# Antibody edits at an archaeal nucleotidyltransferase surface

## The starting interface

The starting design is an antibody Fv that sits against a helical patch of lysines and hydrophobic residues on its target, an archaeal polymerase beta nucleotidyltransferase domain-containing protein. Every structure and effect reported here is computed rather than measured.

Target sequence: MVEIKTIKKDFLFLSLRDDILAILLYGSVAKGEETQRSDIDICIISPSCKDKLGLLNEIYRKLDVFSKKYDVRFFEELPLYIQINIIENNQIIYAKDVYELYEYFYYFRKLWEDQAMRQKVTPAEMAEILG

Starting design: VH: QVQLVQSGAEVKKPGASVKVSCKASGYTFTNDLVHWVRQAPGQGLEWVGWIYFKFGLTFYAQKFRGRVTMTRDTSISTAYMELSRLRSDDTAVYYCARDEGESEFESLAYWGRGTLVTVSS VL: QAVLTQPPSVSGAPGQRVTISCTGSSSNLRADDEVHWYQQLPGTAPKLLIYGNNKRPSGVPDRFSGSKSGTSASLAITGLQAEDEADYYCQSFSWQTLKSVFGGGTQLTVL

In silico complex, binder last:
């Protein structure tokens, strides 16, 4: 079992950067449902990072992500439905400012609510779409 | 047996610099945070800063920024602390200490015996 | 530089229970931060006594215990013994500021 403090230490070098809003643990490990074969799903929230590929390369250079079973994703590159799932089921590894993080989450919750309202269709409208 | 072996006592004049070493013995520094903590005679413990040994990343207490430099040599598993522009109130025992194994960087599980630095004219 | 607040001294008779407090503020000891305790015998380096608020390293007797509530922590020593006469320090690491901070220290005297 991987302890959250081990993950905090592995990613400490990112906490020194100015452009990391948060680092989250999500997926089966965050829910306590992991197996020995489970990946450790890590989400980096970094809206001000202009070079996410460069950042990912730095992470791979500094951490043996494969032997530690880390699966690293950037929040801003994920589809909204995955973003919402992460918002609802996570543990915080690092947050620059927890208040700012929760305001950032709220923005995506509002987007999701607005998208859900626009995707609501009547039976007649659904029949027309499927045609 | 894990030990942190520190360099010997030093006597310096005001305005000089001192460099203290901390070598891991029976153990090799890897992803450790190596902290430096000082204790003036009859006084409490004062945190100076840490170095993340694997990457050489440093963080210093505000009081020491501009005067302290922490480095390491991965080939000999040794951390260093250099303090410049020494004053008489820098007289203290300087300890190195490392975190508790790979999952804990907040507590200081292993301590060196300390290095007395005396600053006198 | 901020320090955690500890009483300068405490005392107790052999066999008694003593407690040592460690109090911070929301800026230097947050509710989610953990407190660690060190024993320093005269002329020696500090020794880790309690970590993670209430966990004992191997070899530390169970008469030493720790607790934390909000921004305040406590070290308790039951069955006080003469060899417990030492200085005791609390310490915390702030995940938000990446700084470590020590308490001012408490001199324990066994009467």
């Amino acid at each position: 079992m991987v302890e959250i403090k081990t993950i905090k230490k592995d990613f400490l070098f990112l906490s020194l950067r100015d452009d990391i809003l948060a680092i989250l643990l999500y997926g089966s490990v965050a829910k306590g449902e992991e197996t020995q074969r489970s990946d450790i799903d890590i989400c980096i929230i970094s809206p001000s990072c202009k070079d996410k590929l460069g950042l990912l390369n730095e992470i791979y250079r500094k951490l043996d992500v494969f032997s530690k079973k880390y699966d690293v994703r950037f929040f801003e590159e994920l589809p909204l439905y995955i973003q919402i799932n992460i918002i609802e089921n996570n543990q915080i590894i690092y947050a620059k400012d927890v208040y700012e993080l929760y305001e950032y989450f709220y923005y995506f919750r509002k987007l999701w609510e607005d998208q859900a309202m626009r995707q609501k269709v009547t039976p007649a409208e659904m029949a027309e779409i499927l045609g | 047996q894990v030990q942190l072996v520190q360099s010997g006592a030093e006597v310096k004049k005001p305005g000089a610099s001192v460099k203290v070493s901390c070598k891991a013995s029976g153990y090799t520094f890897t992803n450790d945070l190596v902290h430096w903590v000082r204790q003036a005679p009859g006084q409490g413990l004062e945190w100076v800063g840490w170095i993340y040994f694997k990457f050489g990343l440093t963080f210093y207490a505000q009081k020491f920024r501009g005067r302290v430099t922490m480095t390491r040599d991965t080939s000999i598993s040794t951390a260093y602390m250099e303090l410049s522009r020494l004053r008489s109130d820098d007289t203290a025992v300087y300890y190195c200490a490392r975190d508790e194994g790979e999952s804990e960087f907040e507590s200081l599980a292993y301590w060196g015996r300390g290095t007395l630095v005396t600053v006198s004219s | 530089q901020a320090v955690l607040t500890q009483p300068p001294s405490v005392s107790g008779a052999p066999g008694q229970r003593v407690t040592i407090s460690c109090t911070g503020s929301s800026s230097n000891l947050r509710a989610d931060d953990e407190v660690h305790w060190y024993q320093q015998l005269p002329g020696t380096a500090p020794k880790l006594l309690i970590y993670g608020n209430n966990k004992r390293p191997s070899g530390v007797p169970d008469r030493f215990s720790g607790s934390k509530s909000g921004t305040s922590a406590s070290l308790a020593i039951t069955g006080l013994q003469a060899e417990d006469e030492a200085d005791y320090y609390c310490q915390s690491f702030s995940w938000q500021t990446l700084k470590s901070v020590f308490g001012g220290g408490t001199q324990l005297t066994v009467l």

Numbering is sequential along each chain and follows no antibody scheme. At the charged end of the patch, target K5 forms salt bridges with heavy-chain E104 and E106 and light-chain E34, while target K9 pairs with heavy-chain D99. At the hydrophobic end, heavy-chain L33, W50, Y52, F55 and L57, together with light-chain W95 and L98, cover target L12, F13 and L16.

Each variant is built on and compared with the template, meaning the best design so far.

## Heavy-chain CDR-H3 and CDR-H2

Heavy-chain E100D shortens an acidic CDR-H3 residue that has no lasting contact with the target. Set against the template, this variant is a stronger predicted binder, and the edit is carried forward. D100 also stays clear of the target, so the effect is probably indirect. Heavy-chain E106 now rests against target K5 and light-chain W95 moves from target L12 to K9, while heavy-chain E104 loses its salt bridge and Y52 its hydrogen bond.

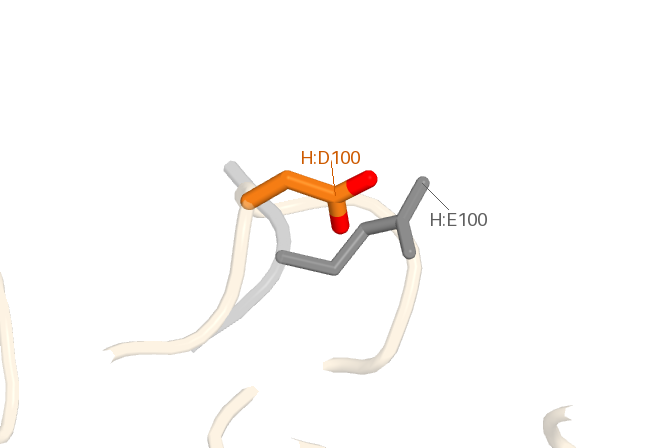
Heavy-chain E100D is shown with the old side chain gray and the new one orange; target residues, blue in close-ups, are too distant to appear here. Throughout, dashed lines are the polar contacts of just the one model drawn; the description keeps to bonds found in a majority of the models.

Heavy-chain L57T replaces a CDR-H2 leucine that lies against target F13 and L16. The edit pushes predicted binding sharply downward. No reliable pose emerges, so the new contacts are unknown. Threonine is shorter and more polar than leucine, and probably covers these hydrophobic side chains poorly.

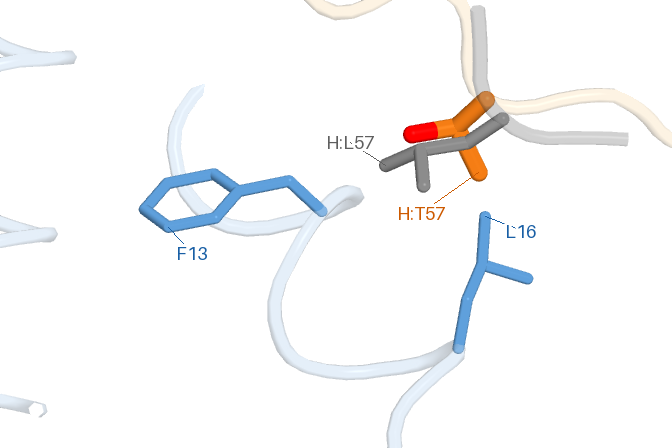
Heavy-chain L57T is shown beside target F13 and L16.

Heavy-chain F55S + light-chain E34D removes a ring that touches target F13 and K62 and shortens an acid paired with target K5. Predicted binding is greatly weakened relative to the template. The antibody cannot be placed with confidence. Lost nonpolar surface and reduced reach toward the lysine are both plausible causes, and this variant does not separate them.

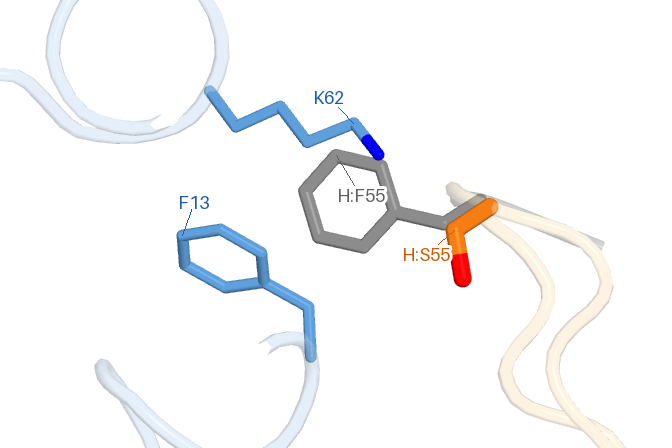
Heavy-chain F55S is overlaid on the template's pose, with target F13 and K62.

Heavy-chain F55I + F105V exchanges two rings for smaller aliphatic side chains. F55 contacts target F13 and K62, and F105 contacts target K9 and L12. The variant is predicted to bind about as well as the template, which is retained.

The pose shifts, leaving I55 without a stable contact and giving V105 a backbone hydrogen bond to target K5. Heavy-chain Y52 and L57 gain packing against target K9 and L12, respectively, while light-chain E34 loses its salt bridge. Neither ring appears indispensable, perhaps because neighbouring residues compensate.

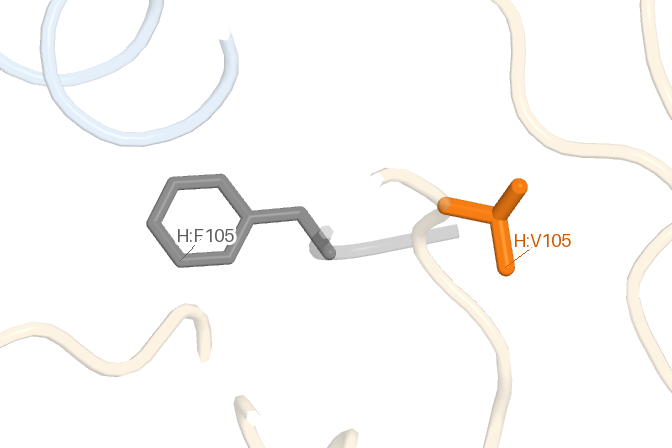
Heavy-chain F105V is shown in the variant's pose, with no target residue near enough to draw.

## The loops around the target lysines and leucines

Heavy-chain N31Q + F105Q + E106Q places glutamine at three sites. N31 grazes target K9, F105 lies against target K9 and L12, and E106 forms a salt bridge with target K5. Together the edits drive predicted binding far downward. No dependable pose results. Removing a charge partner and a hydrophobic ring at once may be too costly, although no single edit can be blamed.

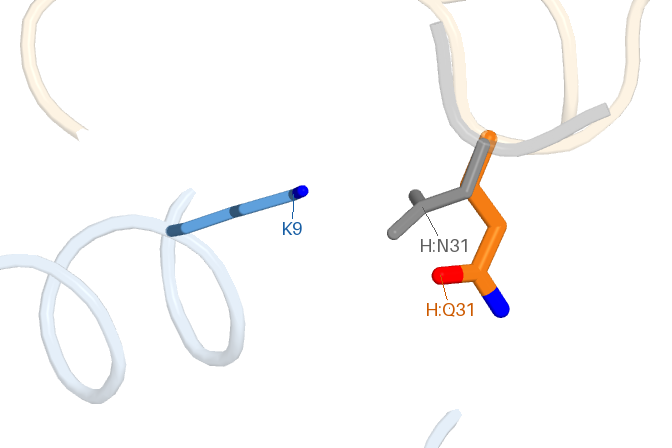
Heavy-chain N31Q is overlaid on the template's pose near target K9.

Heavy-chain L33W + F55P + L57W alters residues that touch target L12, target F13 and K62, and target F13 and L16, respectively. The prediction is much weaker binding than the template's, with no trustworthy placement of the antibody. The tryptophans may crowd the patch, and proline may distort the CDR-H2 backbone.

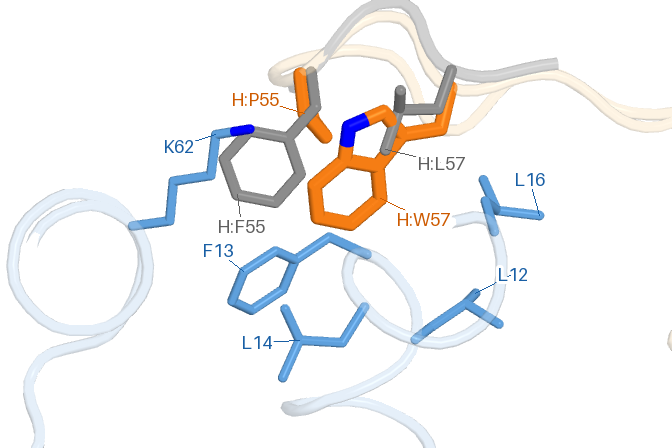
Heavy-chain L57W and F55P are overlaid on the template's pose, with target L12, F13, L14, L16 and K62.

Heavy-chain N31D + G101D + light-chain F93Y adds two acids and a hydroxyl group. N31 only brushes target K9, and the other two residues make no persistent contact. Compared with the template, the variant is a stronger predicted binder, and all three edits are kept.

The edited residues engage the target no more than before. Elsewhere, heavy-chain Y52 gains packing against target K9, and heavy-chain K54 pairs with target D10 while approaching the like-charged target K68. Light-chain E34 loses its salt bridge, and heavy-chain F105 and E106 lose some packing. Extra negative charge may suit this lysine-rich surface, but direct contacts at the edited sites do not explain the gain.

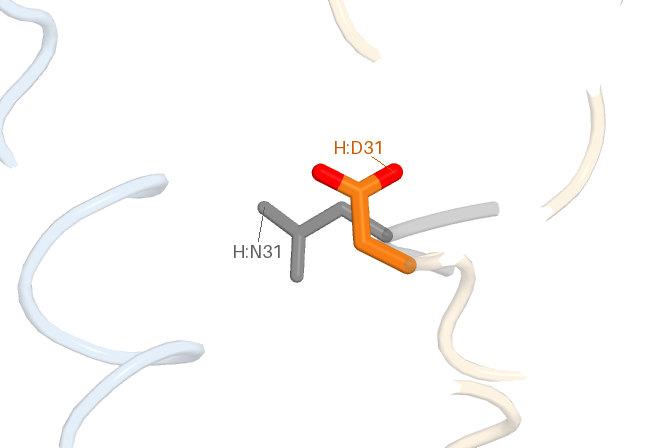
Heavy-chain N31D is shown in the variant's pose, with no target residue within drawing range.

Heavy-chain Y52W + S103A + E104D changes a tyrosine lying on target K9 and L12, a serine with a backbone hydrogen bond to target K5, and a glutamate that skims the same lysine. The combination sends predicted binding steeply downward.

W52 contacts target L12 and F13, and A103 disengages. Heavy-chain D104 and light-chain E34 form salt bridges with target K5, but heavy-chain K54 loses target D10 and heavy-chain L57 loses target L12. The larger ring may displace CDR-H2, though its effect is not isolated. New salt bridges evidently do not guarantee a better prediction.

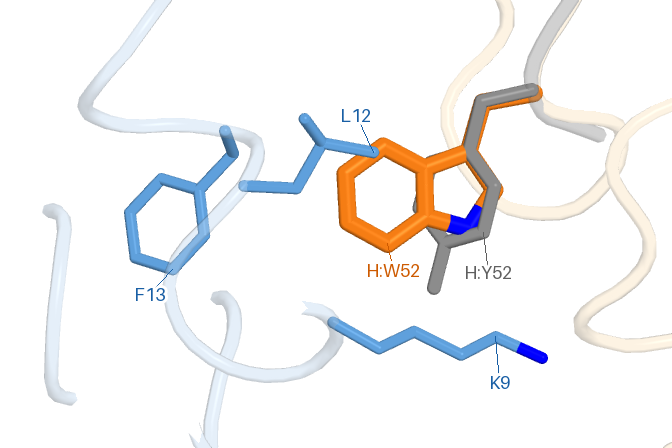
Heavy-chain Y52W is shown in the variant's pose, with target K9, L12 and F13.

## CDR-H3 at target K5 and CDR-L3 at the strand

Heavy-chain F105Y + light-chain Q96N adds a hydroxyl to a residue that has a backbone hydrogen bond to target K5, and shortens a glutamine resting on target A95 and V98. Predicted binding is improved relative to the template, and both edits are carried forward. Y105 keeps the backbone bond, while N96 forms a hydrogen bond to the backbone of target A95. The shorter amide may fit this strand better, but either edit could supply the gain.

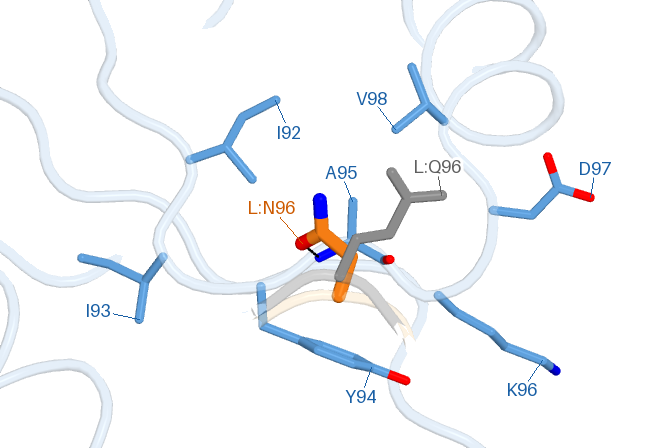
Light-chain Q96N is shown beside the target segment from I92 to V98, including A95.

Heavy-chain D31N + S103T + Y105F reverses two accepted edits and adds a methyl group at position 103. D31 has a backbone hydrogen bond to target K9, as S103 and Y105 do to target K5. Set against the template, this variant is a weaker predicted binder.

Those bonds survive, but heavy-chain L57, F59 and D99 lose packing against target L12, L16 and K5, respectively. Side chains at these sites may therefore influence how the antibody seats, even where the visible contacts involve the backbone.

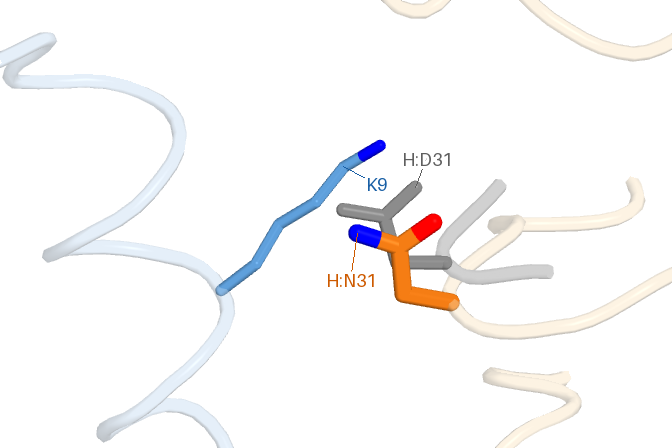
Heavy-chain D31N is shown beside target K9.

Heavy-chain D99R + Y105N reverses the charge of an aspartate that bridges target K5 and K9, and replaces the tyrosine with a backbone bond to target K5. The pair pushes predicted binding strongly downward, and the pose is uncertain. Repulsion between arginine and the lysines is a likely cause, although loss of the ring may contribute.

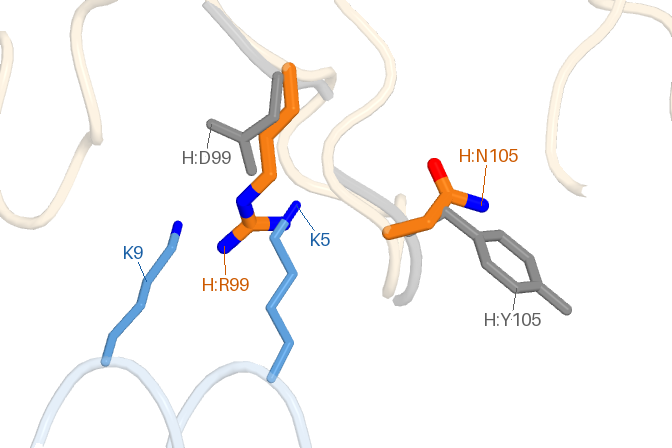
Heavy-chain D99R and Y105N are overlaid on the template's pose, with target K5 and K9.

## The hydrophobic patch and the adjoining strand

Heavy-chain L57N puts a polar residue of similar size in place of the leucine, which in this template spans target L12, F13 and L16. Modelled binding is greatly weakened. N57 still reaches target F13 and L16 but misses L12. Light-chain W95 also loses target K9, and light-chain N96 loses its bond to the strand. Because size changes little, the result points to a need for nonpolar character.

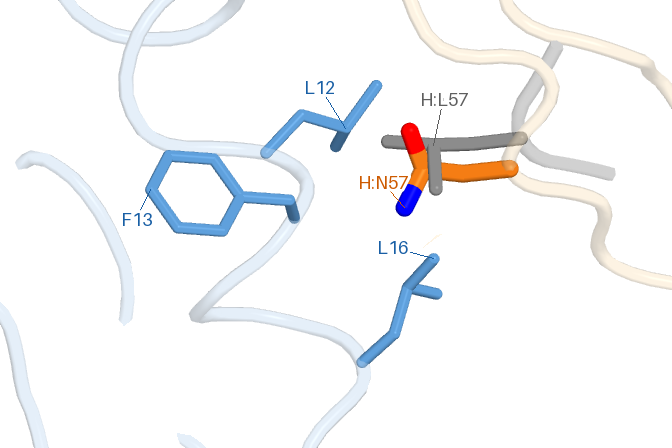
Heavy-chain L57N is shown with target L12, F13 and L16.

Heavy-chain L57D + Y105S + light-chain W95M changes that same leucine, the tyrosine bonded to target K5, and a tryptophan covering target K5, K8, K9 and L12. The variant is a far weaker predicted binder than the template.

D57 gains a salt bridge with target K62 but leaves L12, S105 scarcely reaches target K5, and M95 retains only target K8 and L12. The heavy-chain E106 salt bridge and light-chain N96 hydrogen bond also disappear. The new charge pair apparently cannot offset such widespread losses.

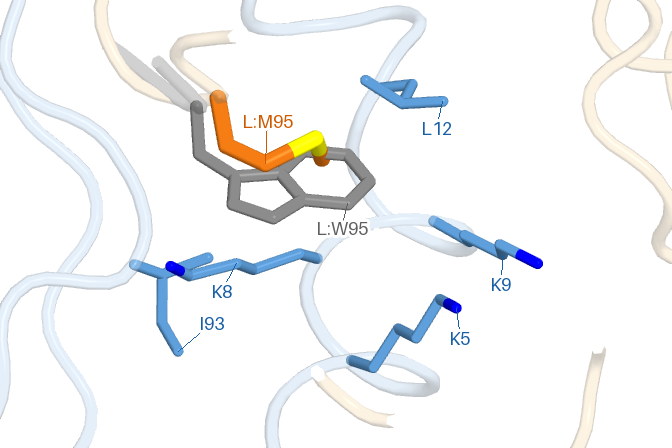
Light-chain W95M is shown with target K5, K8, K9, L12 and I93.

Light-chain N96F replaces the amide bonded to the backbone of target A95 with an aromatic ring. The edit leaves predicted binding essentially where it is and is not adopted. F96 lies against target I92, Y94 and V98, while heavy-chain D99 loses packing against target K5. The new nonpolar contact may roughly balance what is given up.

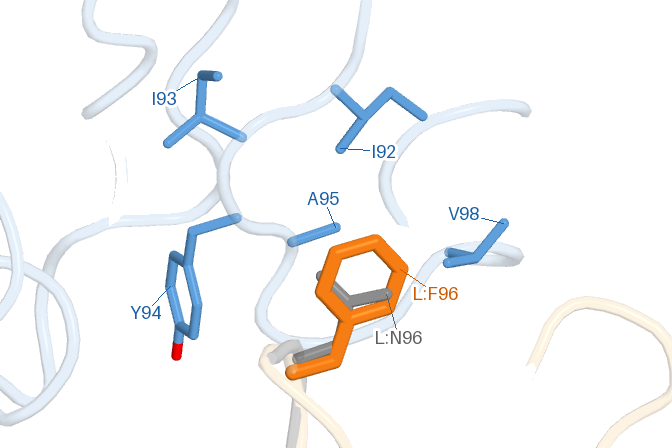
Light-chain N96F is shown with target I92, I93, Y94, A95 and V98.

Light-chain N96M exchanges the same hydrogen-bonding asparagine for a flexible nonpolar side chain. Predicted binding is about unchanged, and the template stays. M96 rests on target A95, with no contact changes elsewhere. This position appears tolerant, and its hydrogen bond seems replaceable by packing.

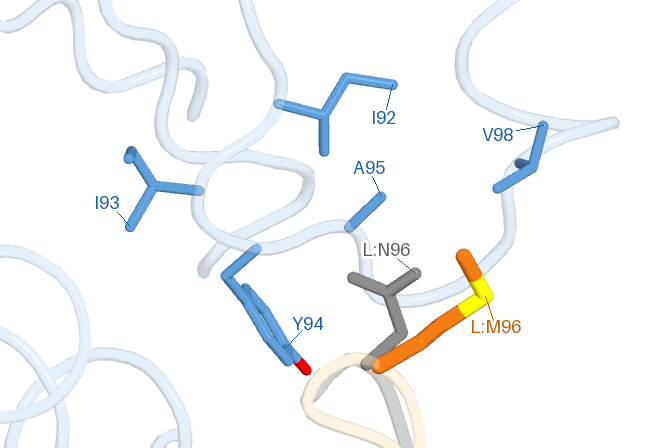
Light-chain N96M is shown beside target I92 to A95 and V98.

Heavy-chain L57Y + E104W + light-chain W95V enlarges two side chains and shrinks a third. L57 covers target L12, F13 and L16, E104 has only a glancing contact with target K5, and W95 lies across target K5, K8, K9 and L12. Against the template, the variant is predicted to bind much more weakly. It yields no reliable pose. Valine probably cannot cover the helix as tryptophan does, and either new ring may add crowding.

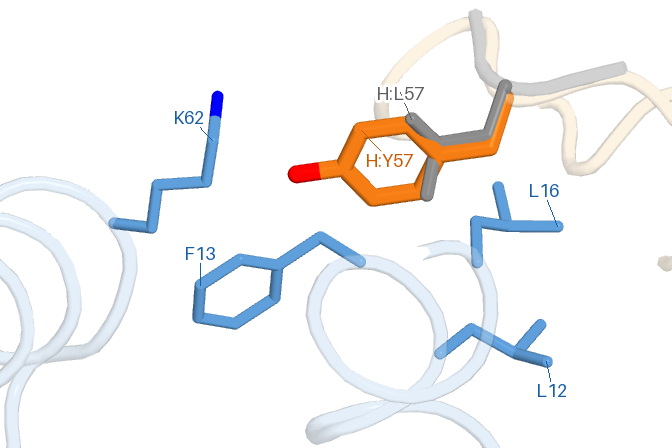
Heavy-chain L57Y is overlaid on the template's pose, with target L12, F13, L16 and K62.

Heavy-chain L57Y alone replaces the leucine over target L12, F13 and L16. The edit moves predicted binding downward, though less than the preceding combination does. Y57 keeps target F13 and L16 but loses L12. Heavy-chain F55 and F59 and light-chain W95 also lose contact with target K62, L16 and L12, respectively. The ring probably preserves some hydrophobic coverage, which would explain why it costs less than asparagine, while its bulk unsettles its neighbours.

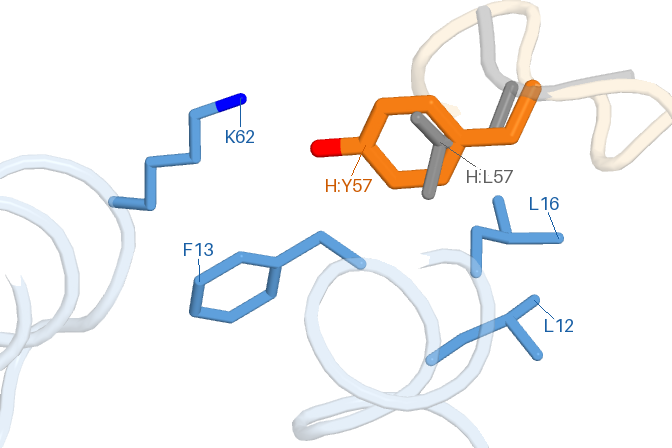
Heavy-chain L57Y is shown with target L12, F13, L16 and K62.

## The whole interface

The best design carries heavy-chain N31D + E100D + G101D + F105Y and light-chain F93Y + Q96N. It is predicted to bind far better than the starting design, with moderate confidence in the modelled interface.

Final design: VH: QVQLVQSGAEVKKPGASVKVSCKASGYTFTDDLVHWVRQAPGQGLEWVGWIYFKFGLTFYAQKFRGRVTMTRDTSISTAYMELSRLRSDDTAVYYCARDDDESEYESLAYWGRGTLVTVSS VL: QAVLTQPPSVSGAPGQRVTISCTGSSSNLRADDEVHWYQQLPGTAPKLLIYGNNKRPSGVPDRFSGSKSGTSASLAITGLQAEDEADYYCQSYSWNTLKSVFGGGTQLTVL

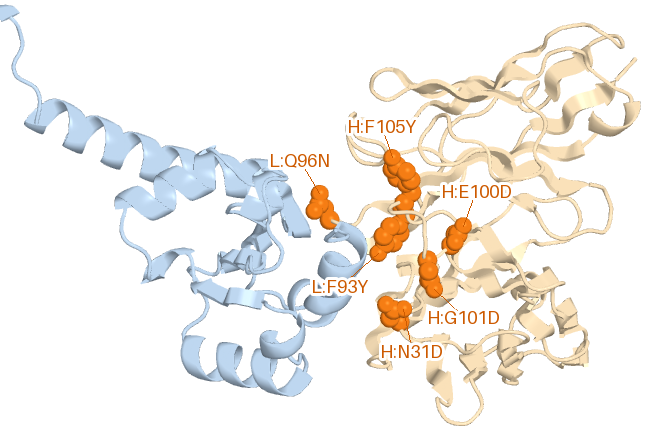
The final complex is shown with the target pale blue, the antibody pale orange and the side chains that differ from the start as orange spheres.

The predictions favor a binder that combines close nonpolar packing with acids facing the lysines. The clearest preference is for leucine at heavy-chain 57, over target L12, F13 and L16, where threonine, asparagine and tyrosine each lower predicted binding on their own. Heavy-chain Y52 and light-chain W95 along the helix, and heavy-chain D99 and E106 at the lysines, also appear worth keeping, although that evidence comes from combined edits.

Around this core, the predictions favor aspartate at heavy-chain 100 and, without separating their contributions, the other accepted edits. Light-chain 96 accommodates asparagine, phenylalanine or methionine against the strand, and heavy-chain 55 and 105 jointly tolerate smaller hydrophobic residues in an earlier template. The predictions disfavor polar or bulky residues at heavy-chain 57, along with combinations that put positive charge opposite target K5 and K9, shrink light-chain W95, or gain a salt bridge at the expense of packing around target L12.